The target was a type II toxin-antitoxin system RelE/ParE family toxin.

Target sequence: MTERRDVRVSAQFFEDLDRQLDTERGHNGEPSAIDFQSIELIEIVEWFATDFDSLPPVFDGRSDYRVLIKNGILVRAMRVVGVLASDGAIELVGLDLDLRMGWD

Starting minibinder sequence: NKKEEKEKFVKKTLDKAKKFFSSVGFKASPESAEVGLHFLLQFANYFKKQEVSDELRKEIDKFIIDEGSKLLKVIN

Predicted structure:
Amino acid sequence: MTERRDVRVSAQFFEDLDRQLDTERGHNGEPSAIDFQSIELIEIVEWFATDFDSLPPVFDGRSDYRVLIKNGILVRAMRVVGVLASDGAIELVGLDLDLRMGWD
Amino acid sequence: NKKEEKEKFVKKTLDKAKKFFSSVGFKASPESAEVGLHFLLQFANYFKKQEVSDELRKEIDKFIIDEGSKLLKVIN
Repeated sequence: MTERRDVRVSAQFFEDLDRQLDTERGHNGEPSAIDFQSIELIEIVEWFATDFDSLPPVFDGRSDYRVLIKNGILVRAMRVVGVLASDGAIELVGLDLDLRMGWD
Repeated sequence: NKKEEKEKFVKKTLDKAKKFFSSVGFKASPESAEVGLHFLLQFANYFKKQEVSDELRKEIDKFIIDEGSKLLKVIN
């Protein structure tokens, strides 16, 4: 039995995103907030909607906060924290981006 | 050619915005809807800066107005 969970986005997640990405693309090829929202964030939502239970827990001894760490399409890496709410939905509460494209 | 490619890119971005707003539970609570409005304003500001055909402009405006109205109903 495979069920999708509803996914919500918190104010903290929006603030994290807004702090890390500008409304315009950067001079070094950094994605804009719109680029990230329209391309990467949909995939993040899908991961949390379908695979939350497979993600590693953030805290020892509790399973409601879980973290997705992956390479991005537009960014080098991302770390996304989601929490299982009492109504069964997943709320995205944290976002950390690594924008370095020339690490190799 | 650049105008046509820009038009296609903006249309693609609009389609992705529609998918984003249908995929996230922005209407689940007043708090979620307020977050949705912040995202919608970012999209609206982006689209405002883009030079597009009258037809695509109408499609964008309809989306922004329709989605904004839905979110405001949840807040109010």

All structures and mutation effects were computed, not measured by experiment.

Round 1 tested Lys16Gly in binder helix 1, where the lysine had rested against target Ser38. The predicted verdict was improved binding, and the variant became the template, the best design so far and the basis for further mutation. Gly16 only grazed target Ser38 and Ile42, while binder Val24 gained contact with target Val45. Removing the side chain may have let the helix settle closer.

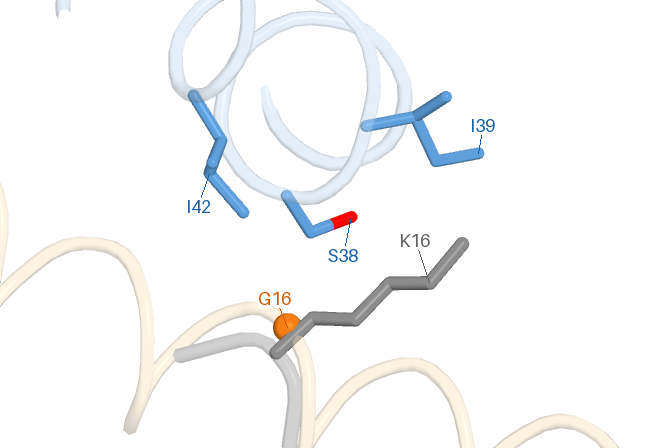
Lys16Gly, with the old side chain in gray, the new residue in orange, and target Ser38, Ile39 and Ile42 in blue. The close-ups each come from a single predicted structure, whose polar contacts are dashed; some don't hold up in repeat predictions, and the text doesn't count them.

Round 2 introduced Phe20Leu in helix 1, replacing a ring that lay against target Leu41 and Ile42. Per the model, the mutation probably boosted affinity greatly, and it was carried forward. Leu20 kept both contacts, and binder Gln42 gained a hydrogen bond to target Gln37. The smaller leucine presumably fitted this aliphatic patch better than a rigid ring.

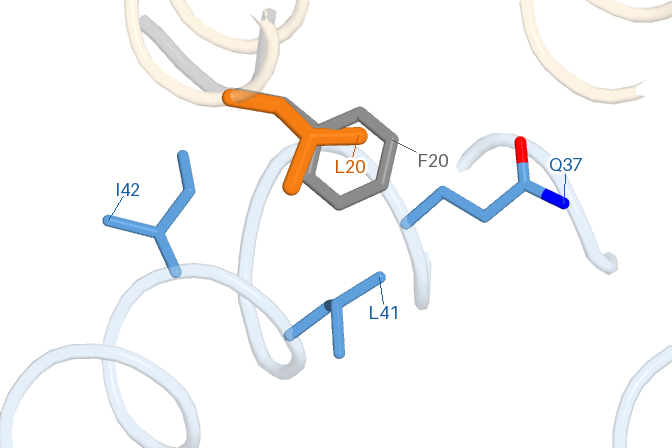
Phe20Leu beside target Gln37, Leu41 and Ile42.

Round 3 placed Gly16Leu where the glycine had skimmed target Ser38 and Ile42. The binder was expected to hold the target far less tightly, so Gly16 stayed. Leu16 packed against both residues and binder Phe39 reached target Leu17, but binder Phe9 and Gln42 lost their links to target Arg25 and Gln37, respectively. Bulk here apparently shifted the binder at the expense of other contacts.

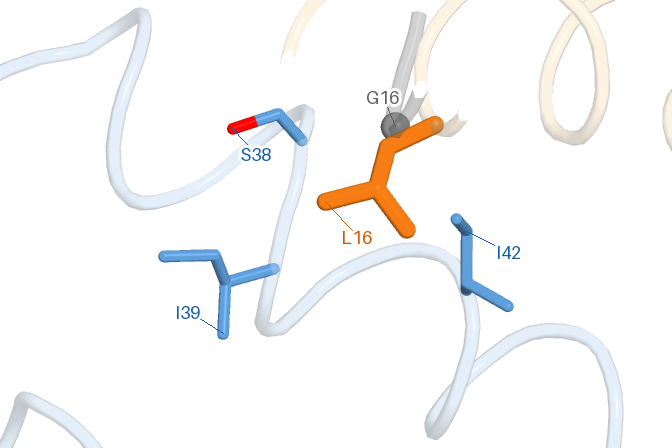
Gly16Leu beside target Ser38, Ile39 and Ile42.

Round 4 combined Leu20Ile and Ser23Glu in helix 1. The leucine had contacted target Leu41 and Ile42, while the serine had scarcely reached target Val7 and Val45. The modelled interface was far worse than that of the template, and both mutations were dropped. Ile20 kept the leucine's partners, and Glu23 met target Ile42 and formed a salt bridge with target Arg4, but binder Val24 lost target Val45. Either the β-branched isoleucine or a charge beside hydrophobic residues could have been responsible.

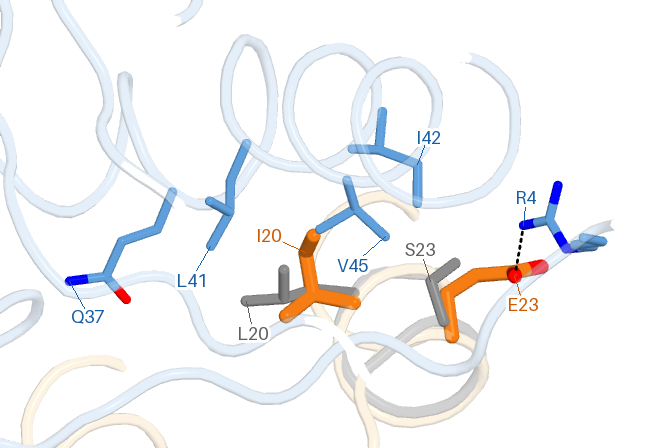
Leu20Ile and Ser23Glu with target Arg4, Leu41, Ile42 and Val45.

Round 5 paired Gly16Ile, near target Ser38 and Ile42, with Tyr46Arg in helix 2, where the tyrosine had covered target Ile34. The computed interaction lost much of the template's strength, and the pair was discarded. The variant could not be placed reliably on the target, leaving its contacts unknown. Crowding at position 16 would agree with round 3, although losing the aromatic ring may also have mattered.

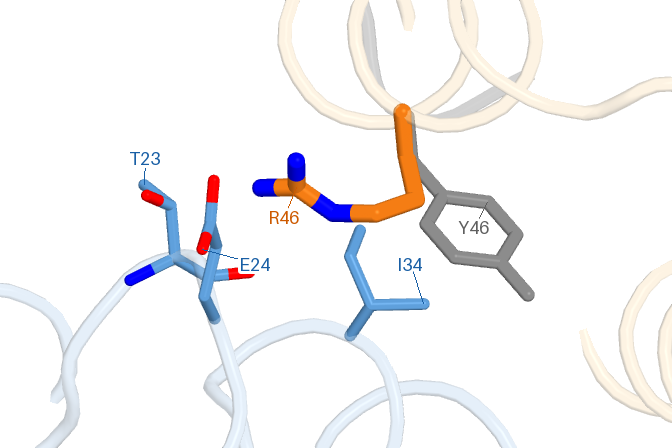
Tyr46Arg, overlaid on the template's pose, with target Thr23, Glu24 and Ile34.

Round 6 tested Lys19Met at a helix 1 position that leaned on target Ile42. The variant was predicted to roughly preserve affinity and was not adopted. Met19 made the same contact, suggesting that the hydrocarbon portion of lysine was already sufficient.

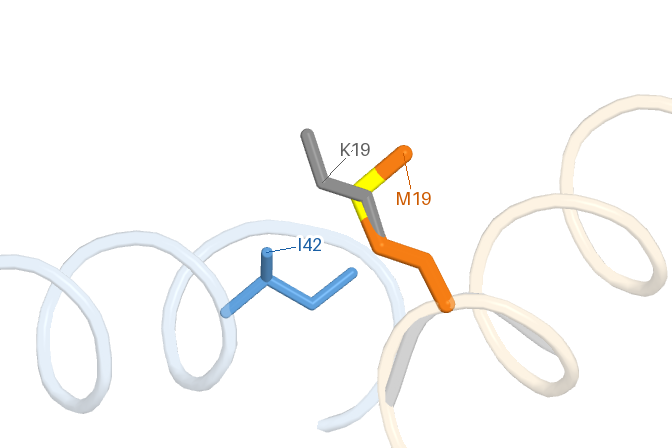
Lys19Met beside target Ile42.

Round 7 joined Thr13Ile in helix 1 with His38Arg in helix 2. The threonine had brushed target Ile34 and Ser38, and the histidine had lain against target Phe14. The computed verdict was essentially unchanged binding, and the template stood. Ile13 packed more fully on the threonine's partners, while Arg38 kept Phe14 and added a salt bridge to target Glu15. Loss of the hydrogen bond from binder Gln42 to target Gln37 may have offset these gains.

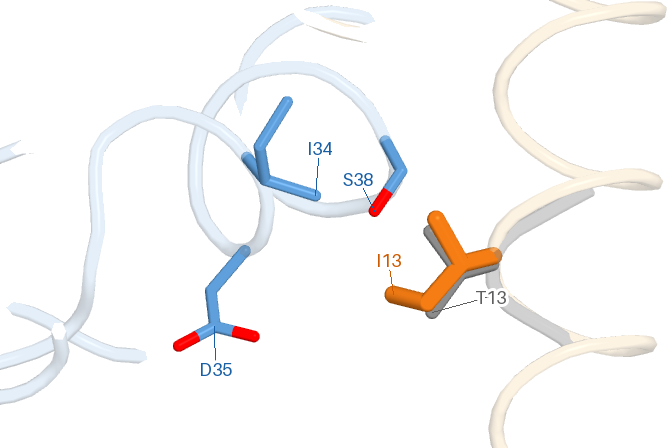
Thr13Ile beside target Ile34, Asp35 and Ser38.

Round 8 made Phe26Leu in the binder loop, where the ring had only marginal contact with target Val9. According to the model, this probably lowered affinity sharply, and Phe26 was retained. Leu26 had no stable target contact, binder Leu20 lost target Ile42, and binder Ala28 lost target Arg8. The ring may therefore have supported the loop's shape and positioned its neighbours.

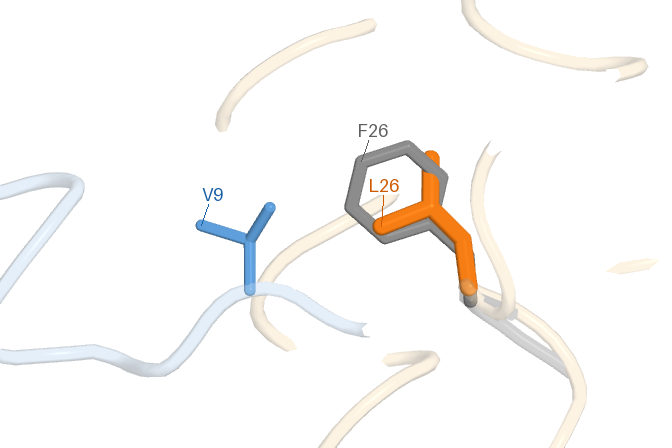
Phe26Leu beside target Val9.

Round 9 tested Val35Thr in helix 2, where the valine had sat on target Val9, Ser10 and Ala11. The variant was expected to bind about as tightly and was not kept. Thr35 touched those residues and target Phe14 only lightly. Its valine-like shape probably made the added hydroxyl tolerable.

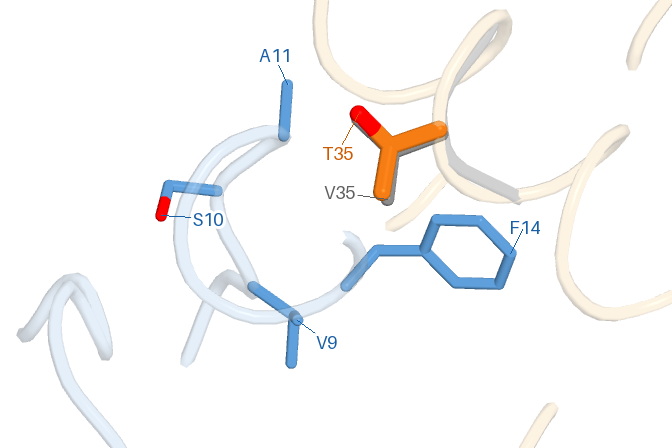
Val35Thr with target Val9, Ser10, Ala11 and Phe14.

Round 10 introduced Gln42Ser in helix 2, shortening a residue that contacted target Phe14 and hydrogen-bonded to target Asp18 and Gln37. The modelled interface was about equal to that of the template, which remained in place. Ser42 kept only the bond to Gln37, suggesting that the other two contacts gave little net benefit.

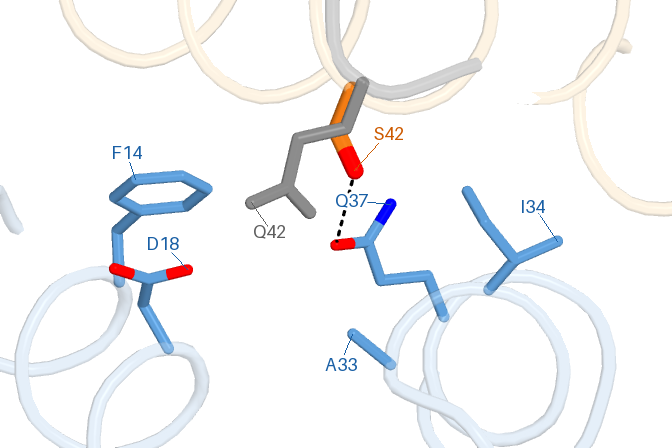
Gln42Ser with target Phe14, Asp18 and Gln37.

Round 11 applied Lys49Ile to the helix 2 lysine that formed a salt bridge with target Glu24. The predicted interaction lost strength against the template, so Lys49 stayed. Ile49 found no lasting partner, and binder Gln42 lost its bond to target Gln37. A nonpolar side chain presumably could not replace the charge pairing with this target loop.

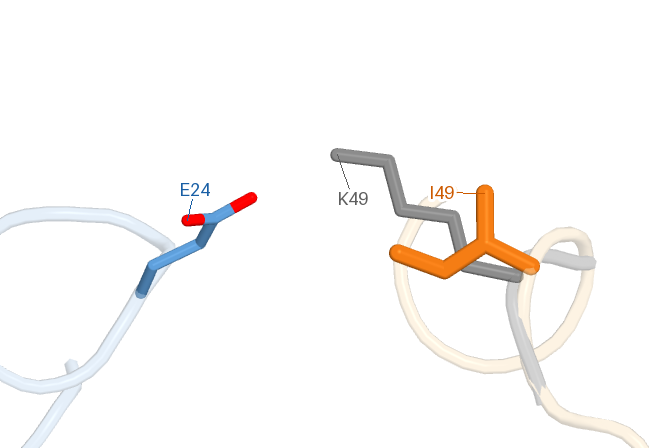
Lys49Ile beside target Glu24.

Round 12 tested Val35Leu, enlarging the helix 2 residue that rested on target Val9, Ser10 and Ala11. The model classed the variant as strongly affinity-lowering, and it was set aside. Leu35 kept those contacts and added target Phe14, and binder Phe26 closed onto target Val9. However, binder Ala28, Phe39 and Gln42 lost target Arg8, Leu41 and Asp18, respectively. The longer side chain likely wedged apart a closely fitting site.

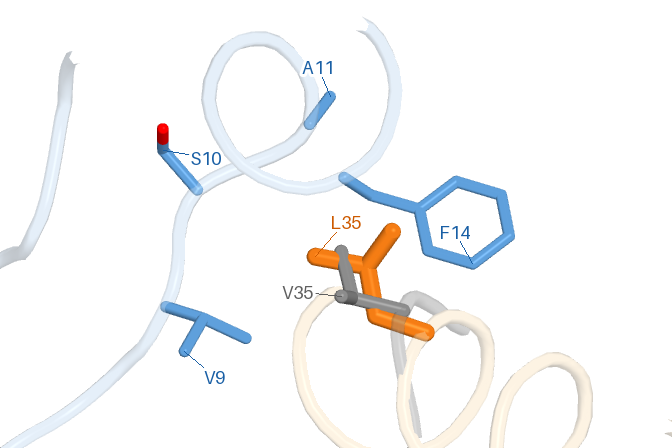
Val35Leu with target Val9, Ser10, Ala11 and Phe14.

Round 13 combined Val24Ile in the loop with Phe39Tyr in helix 2. The valine had contacted target Arg8, Val9 and Val45, and the phenylalanine target Val9, Phe14, Gln37 and Leu41. The predicted verdict was greatly reduced binding, and neither mutation was kept. Ile24 gained Leu41 while Tyr39 lost it, and binder Val35 parted from target Val9 and Ser10. A hydroxyl in a largely hydrophobic site was a plausible cause, but its effect could not be separated from that of the bulkier loop residue.

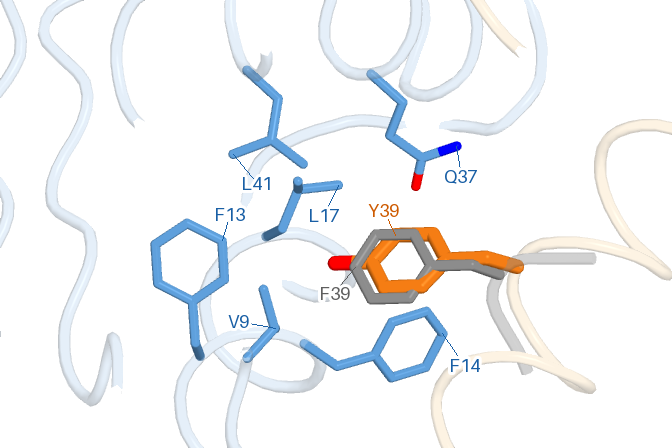
Phe39Tyr among target Val9, Phe13, Phe14, Leu17, Gln37 and Leu41.

Round 14 paired Phe9Glu in helix 1 with His38Arg in helix 2, replacing residues that lay against target Arg25 and Phe14, respectively. Per the model, the pair probably raised affinity, and the variant became the template. Glu9 formed a salt bridge with Arg25, while Arg38 kept Phe14 and bridged to target Glu15. Better charge complementarity was the likely reason. The neutral result of round 7, which also contained His38Arg, hinted at a role for Glu9, but neither mutation was tested alone.

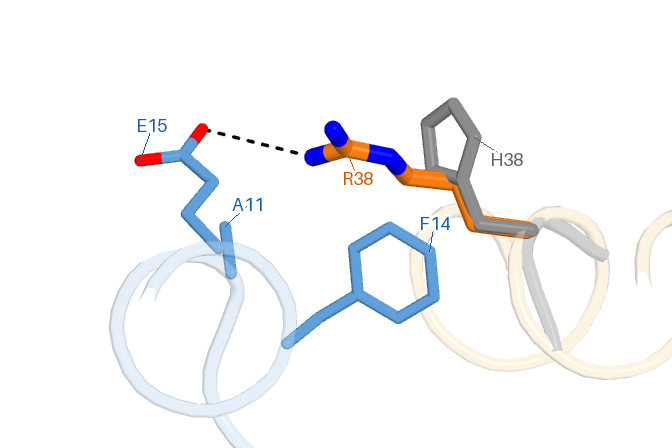
His38Arg with target Ala11, Phe14 and Glu15.

Round 15 made Phe43Ser in helix 2, removing a ring that spanned target Ile34, Gln37 and Ser38. The binder was expected to bind less tightly, so Phe43 remained. Ser43 hardly reached Ile34 and Gln37, and binder Leu20 lost target Ile42, although binder Phe39 gained target Leu17. Serine was probably too small to cover this face of the target helix.

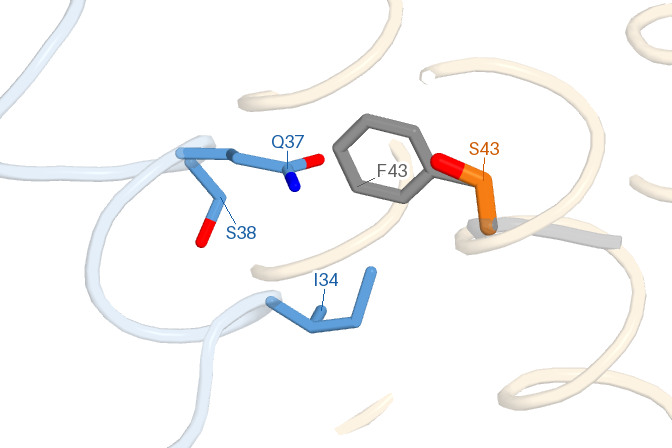
Phe43Ser with target Ile34, Gln37 and Ser38.

Round 16 tested Gln42Arg at the helix 2 position that engaged target Phe14, Asp18 and Gln37. The computed interface roughly matched that of the template, and Gln42 was retained. Arg42 kept Phe14 and Gln37, formed a salt bridge with Asp18 and reached target Ala33 and Ile34. Binder Phe39 also gained a backbone hydrogen bond to Gln37. The added contacts did not explain the neutral result, though desolvating and ordering an arginine may have cancelled their benefit.

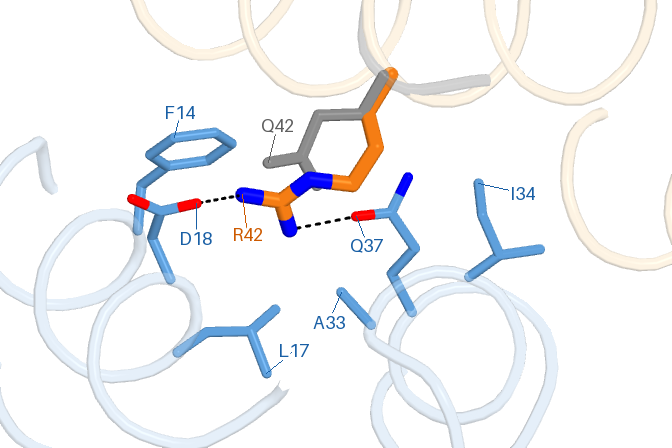
Gln42Arg with target Phe14, Asp18, Ala33, Ile34 and Gln37.

The best design was the round 14 template, carrying Phe9Glu, Lys16Gly, Phe20Leu and His38Arg. Its interface was modelled with confidence, and it was predicted to bind far better than the starting design.

Final sequence: NKKEEKEKEVKKTLDGAKKLFSSVGFKASPESAEVGLRFLLQFANYFKKQEVSDELRKEIDKFIIDEGSKLLKVIN

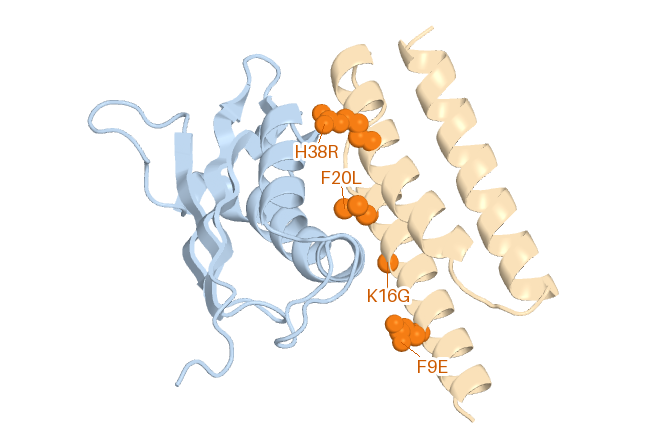
The final complex, with the target in pale blue, the binder in pale orange, and side chains that differ from the start as orange spheres.

Overall, the predictions favored a closely fitted hydrophobic core. Binder Leu20 lay on target Leu41 and Ile42, binder Phe39 among target Val9, Phe14 and Leu41, and the binder rings Phe43 and Tyr46 over target Ile34. This fit was best served by glycine at binder position 16 and a small β-branched residue at 35. In the binder loop, Val24, Ala28 and the Gly25 backbone engaged the target strand from Val7 to Val9, apparently supported by Phe26. Around the core, the favored design matched charges, pairing binder Glu9, Arg38 and Lys49 with target Arg25, Glu15 and Glu24. Binder position 19 tolerated methionine, and position 42 accepted short or long polar residues that bonded to target Gln37.

The predictions argued against added bulk at binder positions 16 and 35, loss of the rings at 26 and 43, and a nonpolar residue at 49. They also disfavored Leu20Ile with Ser23Glu, Gly16Ile with Tyr46Arg, and Val24Ile with Phe39Tyr, although these were assessed only as pairs.